The target was a DUF1878 family protein from Brevibacillus.

Target sequence: MANETLEQKVERLEFYVHLLREFAVDPETFVLWDWIMAEGLTEKTAQQILNALRNHHHSLIKAKESAQNEPILDELLVDLRLLFPTDGRVASDEKLMQIVKRASKMPIFPYLKKYF

Starting antibody Fv: VH: QVQLQQSDAELVKPGASVKISCKASGYTDDNPSFHWVKQKPEQGLEWIGYILAVNDNTKYNEKFKGKATLTADKSSSTAYMQLNSLTSEDSAVYFCKMRALQYWGQGTTLTVSS VL: DIVMTQSQKFMSTSLGNRVSVTCKASQNADGSVAWFQQKPGQSPKTLIYSAKDRFSGVPDRFTGSGSGTDFTLTINNVQSEDLAEYFCQQFRSVPFTFGGGTKLEIK

Folding the sequences together gives this model.
Amino acid sequence: MANETLEQKVERLEFYVHLLREFAVDPETFVLWDWIMAEGLTEKTAQQILNALRNHHHSLIKAKESAQNEPILDELLVDLRLLFPTDGRVASDEKLMQIVKRASKMPIFPYLKKYF
Amino acid sequence: QVQLQQSDAELVKPGASVKISCKASGYTDDNPSFHWVKQKPEQGLEWIGYILAVNDNTKYNEKFKGKATLTADKSSSTAYMQLNSLTSEDSAVYFCKMRALQYWGQGTTLTVSS
Amino acid sequence: DIVMTQSQKFMSTSLGNRVSVTCKASQNADGSVAWFQQKPGQSPKTLIYSAKDRFSGVPDRFTGSGSGTDFTLTINNVQSEDLAEYFCQQFRSVPFTFGGGTKLEIK
Repeated sequence: MANETLEQKVERLEFYVHLLREFAVDPETFVLWDWIMAEGLTEKTAQQILNALRNHHHSLIKAKESAQNEPILDELLVDLRLLFPTDGRVASDEKLMQIVKRASKMPIFPYLKKYF
Repeated sequence: QVQLQQSDAELVKPGASVKISCKASGYTDDNPSFHWVKQKPEQGLEWIGYILAVNDNTKYNEKFKGKATLTADKSSSTAYMQLNSLTSEDSAVYFCKMRALQYWGQGTTLTVSS
Repeated sequence: DIVMTQSQKFMSTSLGNRVSVTCKASQNADGSVAWFQQKPGQSPKTLIYSAKDRFSGVPDRFTGSGSGTDFTLTINNVQSEDLAEYFCQQFRSVPFTFGGGTKLEIK
């Protein structure tokens, strides 16, 4: 390991993460996290996605508590699209729906299930 | 119920700046998103940009970068748009929206007299 | 940028008729298109989202259809209060562009 380049260290660590994912991650339990890893998202992008989901879920709770108009799914999809580059490769509705569907299976986002 | 109240119409000289406000009332959402839209009779509607009040995250239409600056004050549930270096091309009605689809403000007419 | 084109700038119809307003995207917008109604002197009002879904409180005579690049707002049984300008907007990619609008007149 003493002569390992930064690139070689990154490759080794990526291999270890892959092994840990195969052994320790149950895709049915960690549905959104597994998707994040499979898509190769950065920590920054992953946090932005989680923040958008938390924000929208909080709005669902507040609307239910106050009998206000509930935020609709399309508004969450807009917020998620704002997180991706505008270089012509925009996340498809299918991919964005996968994010929401996977999030709805997490215990911390129970009200997202109403969209499915 | 939920209302978006925008600041009054503005008459300004070329080269000036203006700050248009949009206050949300009658809702309990802590973290609204605000979008801004420009409307000219001949040119229709243009999306200016977006701000998320909780963290001041913004996105701009490239056409409006440098022209528009979006800010928010979450404690007062108010979004702001500052327009700089005004010309007659900036004369328009400006709308705020809360959430992408649900709530529109009444509009603020900006007239830049040359 | 995705350009949204409403080729029909003006339309004229009679009460009770069916009218269709079209919107064409220059690139695939999937189903990420909304329709707005703006009556004279008023702010826009959301009619349709996700290309096909009616917003709360919108009469069922308004229907949306399409996906990809071709989108249609259909107004069945046109009423006098439907005098307005109708806009599409895409939410597929930034900037979230609008169509040029279609003004509906009722004879």

All structures and binding effects described here were predicted by computation, and none was measured.

The first mutant, H:D30I with L:Y49E, was predicted to weaken affinity greatly. (H: and L: mark the binder's heavy and light chains, each numbered sequentially; target residues have no prefix.) In the starting design, H:D30 of CDR-H1 hydrogen-bonded to H58, and the framework residue L:Y49 lay against I72 and D74. The mutant could not be placed reliably, but isoleucine cannot form that side-chain bond, and glutamate probably put a negative charge beside D74. The starting design remained the template, the best design so far and the basis for further changes.

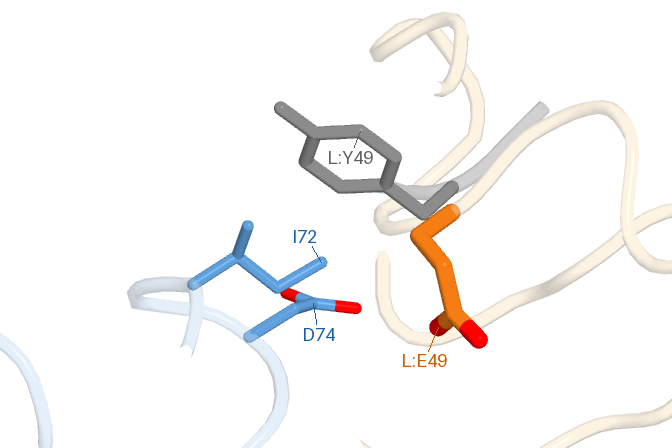
L:Y49E laid onto the earlier pose near I72 and D74, with the old side chain gray, the new one orange and target residues blue. These views use one predicted model apiece and draw its polar contacts as dashes; the text goes by what most predictions agree on, which may be fewer bonds.

The predicted outcome of L:Y49L with L:F96G was a greatly destabilized complex. Again no reliable pose emerged. Glycine removed the CDR-L3 ring that had covered V78 and L82, while leucine offered I72 and D74 a smaller surface than tyrosine. Lost hydrophobic packing was a plausible cause, though the two changes could not be judged separately.

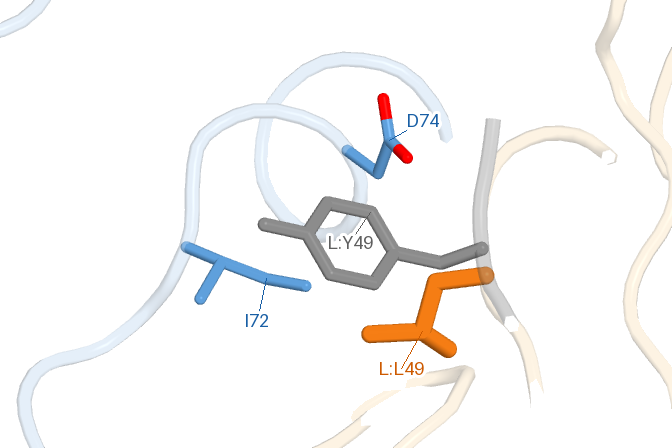
L:Y49L beside target residues I72 and D74.

Once H:D29F and L:F91Y were introduced, the modelled interaction strengthened. In CDR-H1, phenylalanine gave up the aspartate's hydrogen bond to S59 but packed against both N55 and S59. In CDR-L3, tyrosine preserved the V78 packing and the backbone bond to R81, and added packing and a hydrogen bond with D74. Elsewhere, H:S33 gained a bond to D79, while others, including that of H:D30 to H58, disappeared. Either change could have supplied the benefit, and both entered the template.

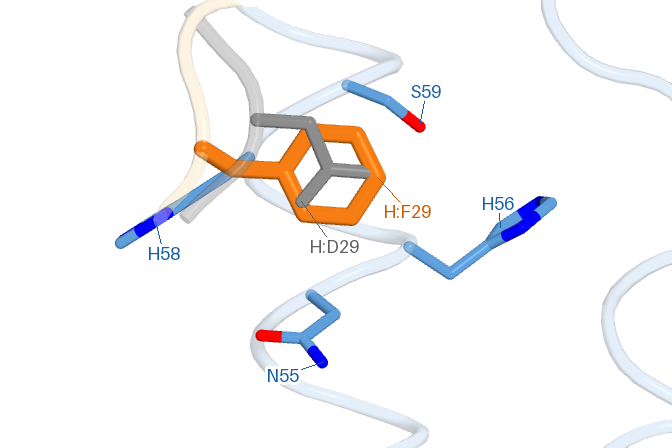
H:D29F near N55, H56, H58 and S59, with the old binder laid onto the new pose.

The mutant carrying L:S50Q and L:R92T was expected to bind less avidly than the template. L:S50 in CDR-L2 had hydrogen-bonded to D74, whereas the longer glutamine only rested against it. Position L:92 in CDR-L3 hardly reached R81 with either side chain. The lost bond offered the simplest explanation, even though L:S32 gained one to D93.

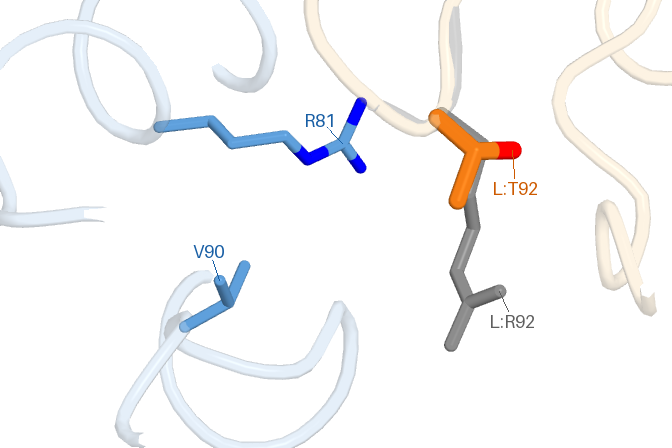
L:R92T with target residues R81 and V90.

Following L:F55L and L:R92L, predicted binding was essentially unaltered. Shrinking L:F55 in CDR-L2 removed most of its contact with I72, while L:L92 formed a backbone hydrogen bond to R81. H:L101 and H:Q102 gained packing against I72, and L:S50 lost its bond to D74. These gains and losses may have cancelled, and the template was retained.

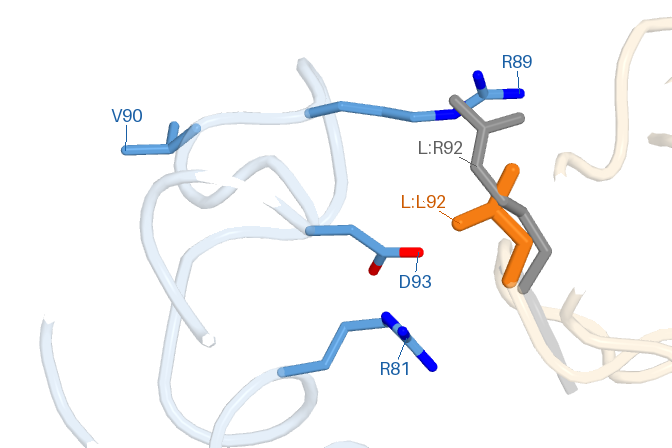
L:R92L among R81, R89, V90 and D93.

Introducing H:R99Q and L:R92W lowered the computed affinity. H:R99 in CDR-H3 had formed a salt bridge with D79, hydrogen-bonded to H56 and the E75 backbone, and packed against E75. The shorter, neutral glutamine kept only the packing. Tryptophan at L:92 spread across R81, S92 and D93, but this added surface apparently could not replace the arginine's polar network.

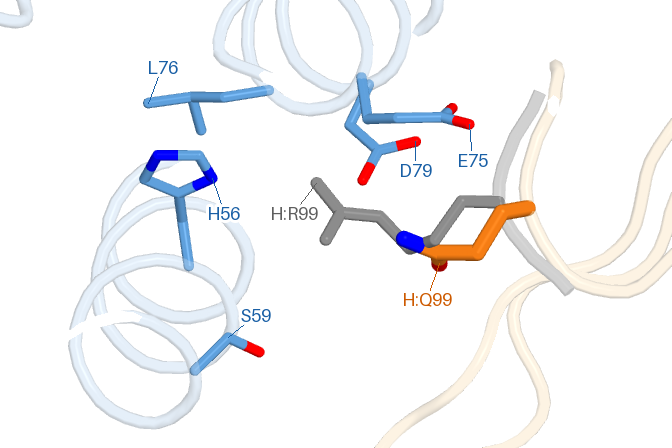
H:R99Q with H56, S59, E75, L76 and D79.

The pair H:N31W and L:Y91L was predicted to weaken affinity. Tryptophan in CDR-H1 retained the backbone bond to N55 and added packing there. Leucine at L:91 still met V78 and R81 but lost the tyrosine's contacts with D74, and the bond from H:S33 to D79 also vanished. Poorer engagement of these aspartates may have outweighed the new packing.

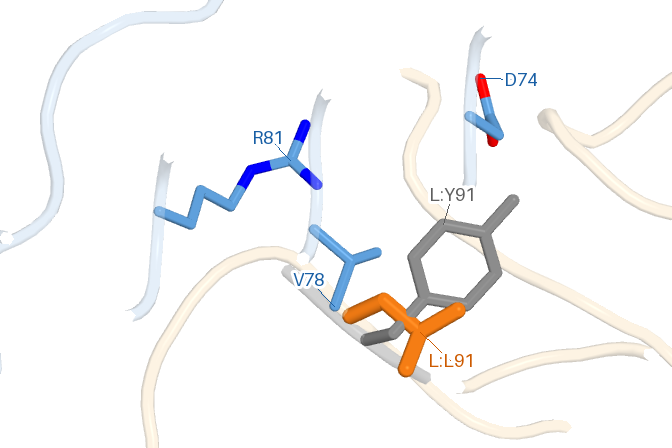
L:Y91L beside D74, V78 and R81.

The computed outcome of H:N31D with H:L52F was a more stable complex. H:L52 in CDR-H2 had only grazed L83, whereas phenylalanine lay against A52, N55 and D79. Aspartate at H:31 lost the backbone bond to N55 in this model, and H:Q102 gained a bond to E75. A better-filled space at H:52 was a reasonable, though unproven, explanation. Both changes were carried forward.

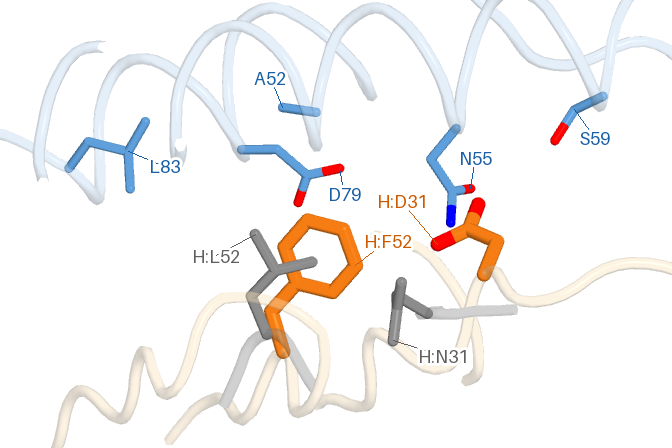
H:L52F and H:N31D with A52, N55, S59, D79 and L83.

Once L:S32N and L:R92L were introduced, the predicted interaction persisted much as before. Position L:32 in CDR-L1 stayed at the fringe of the interface with either residue. Leucine at L:92 removed a positive charge near R81 and packed against V90, but H:Q102 lost its newly gained bond to E75. With no clear net benefit, the template stood.

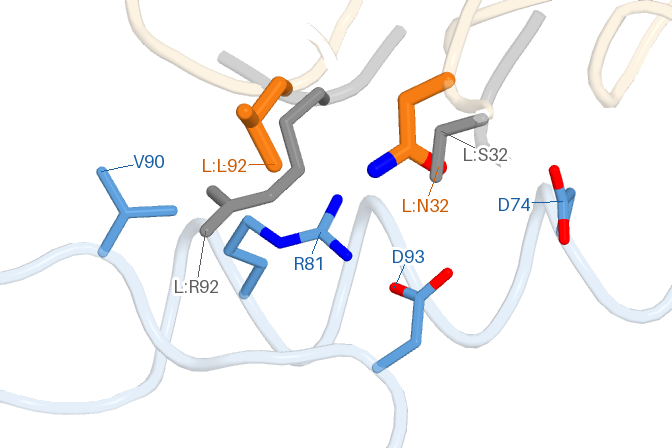
L:R92L and L:S32N near D74, R81, V90 and D93.

The mutant combining H:T28I and L:R92L was expected to bind more avidly than the template. In CDR-H1, threonine had only brushed K62 and Q68, whereas isoleucine made a nonpolar contact with A63. Leucine again removed the like charge beside R81, and H:R99 regained bonds to H56 and the E75 backbone. L:R92L had appeared in two neutral mutants, which hinted at a role for H:T28I, but neither was tested alone. Both joined the template.

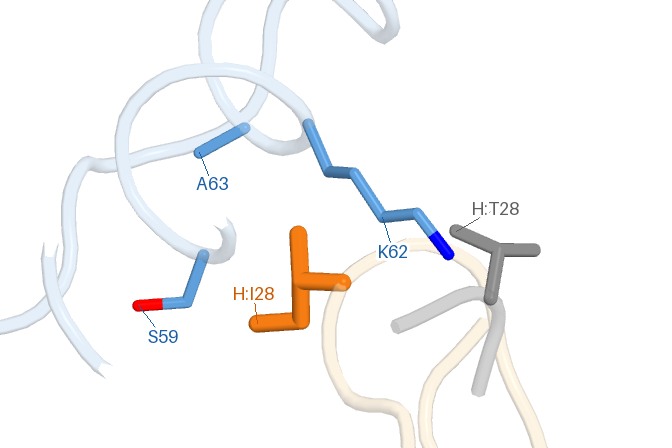
H:T28I near S59, K62 and A63, with the old binder laid onto the new pose.

Following H:I28L and H:L101A, predicted binding was sharply reduced. In the template, H:I28 touched A63, and H:L101 of CDR-H3 held E75 through packing and a backbone hydrogen bond. The mutant gave no trustworthy pose to inspect. Alanine may have left CDR-H3 poorly supported, and the different branching of leucine may have suited A63 less well.

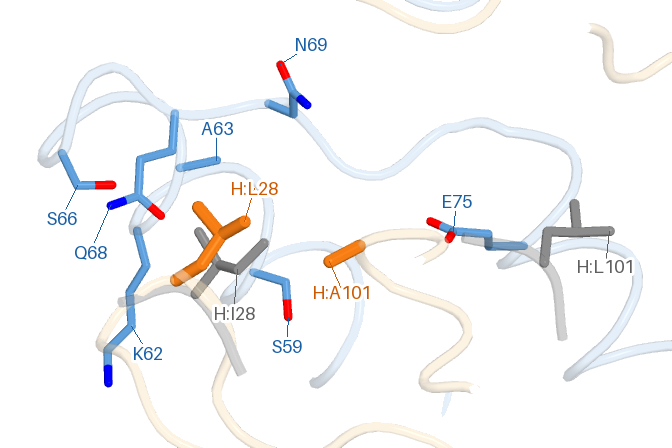
H:I28L and H:L101A with target residues including K62, A63 and E75.

Introducing H:K59A and L:S50T lowered the modelled affinity. Truncating H:K59 in CDR-H2 removed its packing against L82, a reminder that lysine offers a long hydrocarbon stem as well as a charge. Threonine at L:50 kept the bond to D74 and added packing, but L:S56 no longer rested on N69. Either packing loss could have contributed.

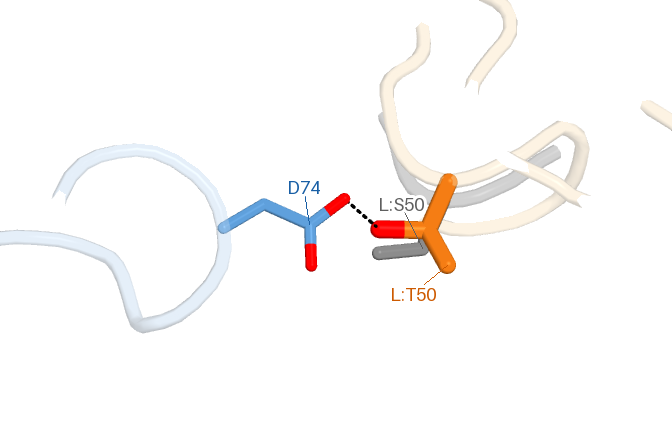
L:S50T beside target residue D74.

Together, H:Y27P and H:Y50M were predicted to weaken affinity. H:Y27 in CDR-H1 had lain against S66 and Q68, and proline made no lasting contact. Methionine in CDR-H2 still touched L82 but lacked the hydroxyl with which H:Y50 had bonded to D79. H:F52 also shifted from A52 and N55 toward L82 and L83, suggesting that the disturbance spread beyond the changed sites.

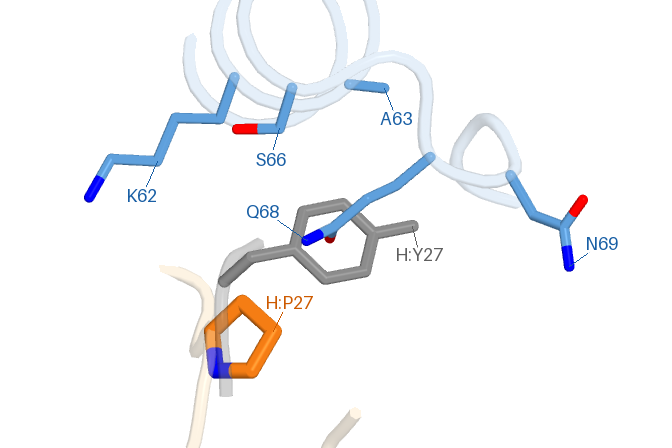
H:Y27P with K62, A63, S66, Q68 and N69.

The predicted outcome of H:I28T with H:R99G was a severely destabilized complex. The restored threonine packed against K62 instead of A63. Glycine abolished the arginine's salt bridge and hydrogen bonds, leaving only a faint contact with E75. Unlike the earlier glutamine, it also gave up the packing and may have loosened the loop, although the reversion at H:28 could have shared in the larger loss.

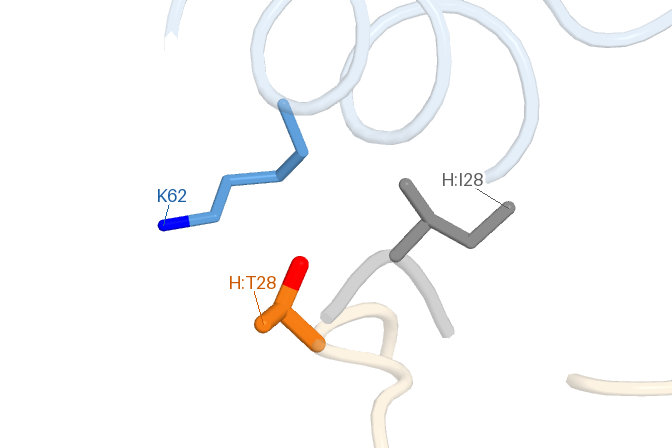
H:I28T beside K62, with the old binder laid onto the new pose.

Once H:F29Y and L:D30H were introduced, the modelled interaction remained about the same. Tyrosine lay against S59 and P71 just as phenylalanine had, so the ring appeared sufficient. Histidine in CDR-L1 removed a negative charge near D93 but scarcely contacted it, suggesting that this repulsion mattered little. Neither change was kept.

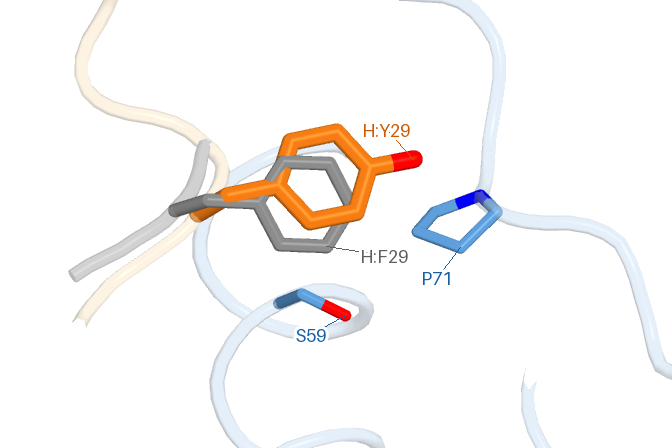
H:F29Y with target residues S59 and P71.

The mutant bearing H:I28P and H:Y50P was expected to bind less avidly than the template. Proline at H:28 lost the contact with A63, and proline at H:50 lost the bond to D79 and most of the contact with L82. H:S33 also released D79, and H:F52 left A52 and N55. Proline's constrained backbone may have compounded the loss of the side chains.

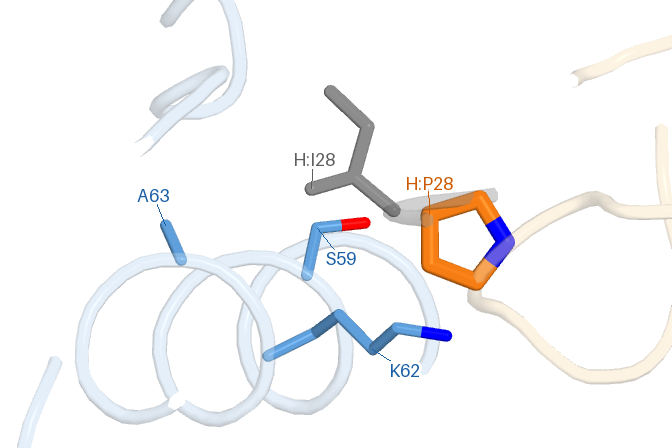
H:I28P near S59, K62 and A63.

Following H:Y27N and L:L92Q, computed binding was reduced. Asparagine did not maintain the tyrosine's packing against S66 and Q68, while glutamine, like leucine, only skirted R81 and D93. H:Y50 lost its bond to D79, and H:F52 again left A52 and N55. As with H:Y27P, the result was consistent with the ring at H:27 helping to seat the heavy chain.

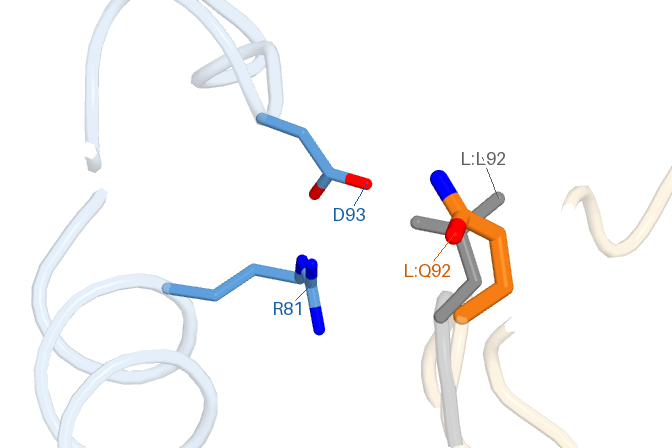
L:L92Q beside R81 and D93.

The best design overall therefore carried H:T28I, H:D29F, H:N31D, H:L52F, L:F91Y and L:R92L. It was predicted to bind far better than the starting design, and its interface was modelled with confidence.

Final sequence: VH: QVQLQQSDAELVKPGASVKISCKASGYIFDDPSFHWVKQKPEQGLEWIGYIFAVNDNTKYNEKFKGKATLTADKSSSTAYMQLNSLTSEDSAVYFCKMRALQYWGQGTTLTVSS VL: DIVMTQSQKFMSTSLGNRVSVTCKASQNADGSVAWFQQKPGQSPKTLIYSAKDRFSGVPDRFTGSGSGTDFTLTINNVQSEDLAEYFCQQYLSVPFTFGGGTKLEIK

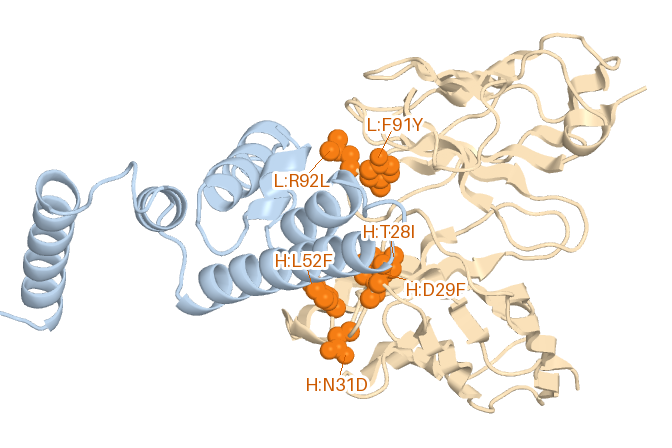
The final complex, with the target pale blue, the binder pale orange and side chains that differ from the start shown as orange spheres.

Because changes came in pairs, the preferences of single positions remained inferences. The predictions favored a binder that supplied hydrogen-bond donors and a positive charge to the target's acidic helical residues D74, E75 and D79. Arginine at H:99 paired with D79, supported by the hydroxyls of H:S33 and H:Y50. The CDR-H3 backbone held E75, and tyrosine at L:91 and serine at L:50 bonded to D74.

Around this polar center, the predictions favored aromatic and aliphatic packing: L:Y49 on I72, L:F96 on V78 and L82, H:L101 on E75, H:K59 on L82, and phenylalanine at H:52 on A52 and N55. CDR-H1 fared best with tyrosine at H:27, isoleucine at H:28, and phenylalanine or tyrosine at H:29. Positions L:30, L:32 and L:55 appeared more tolerant, and leucine was acceptable at L:92. The changes to avoid, by these predictions, were replacing H:R99, shrinking the central packing residues, giving up hydrogen bonds to D74 or D79 without compensation, placing an acid beside D74, and putting proline at the contacting positions of CDR-H1 or CDR-H2.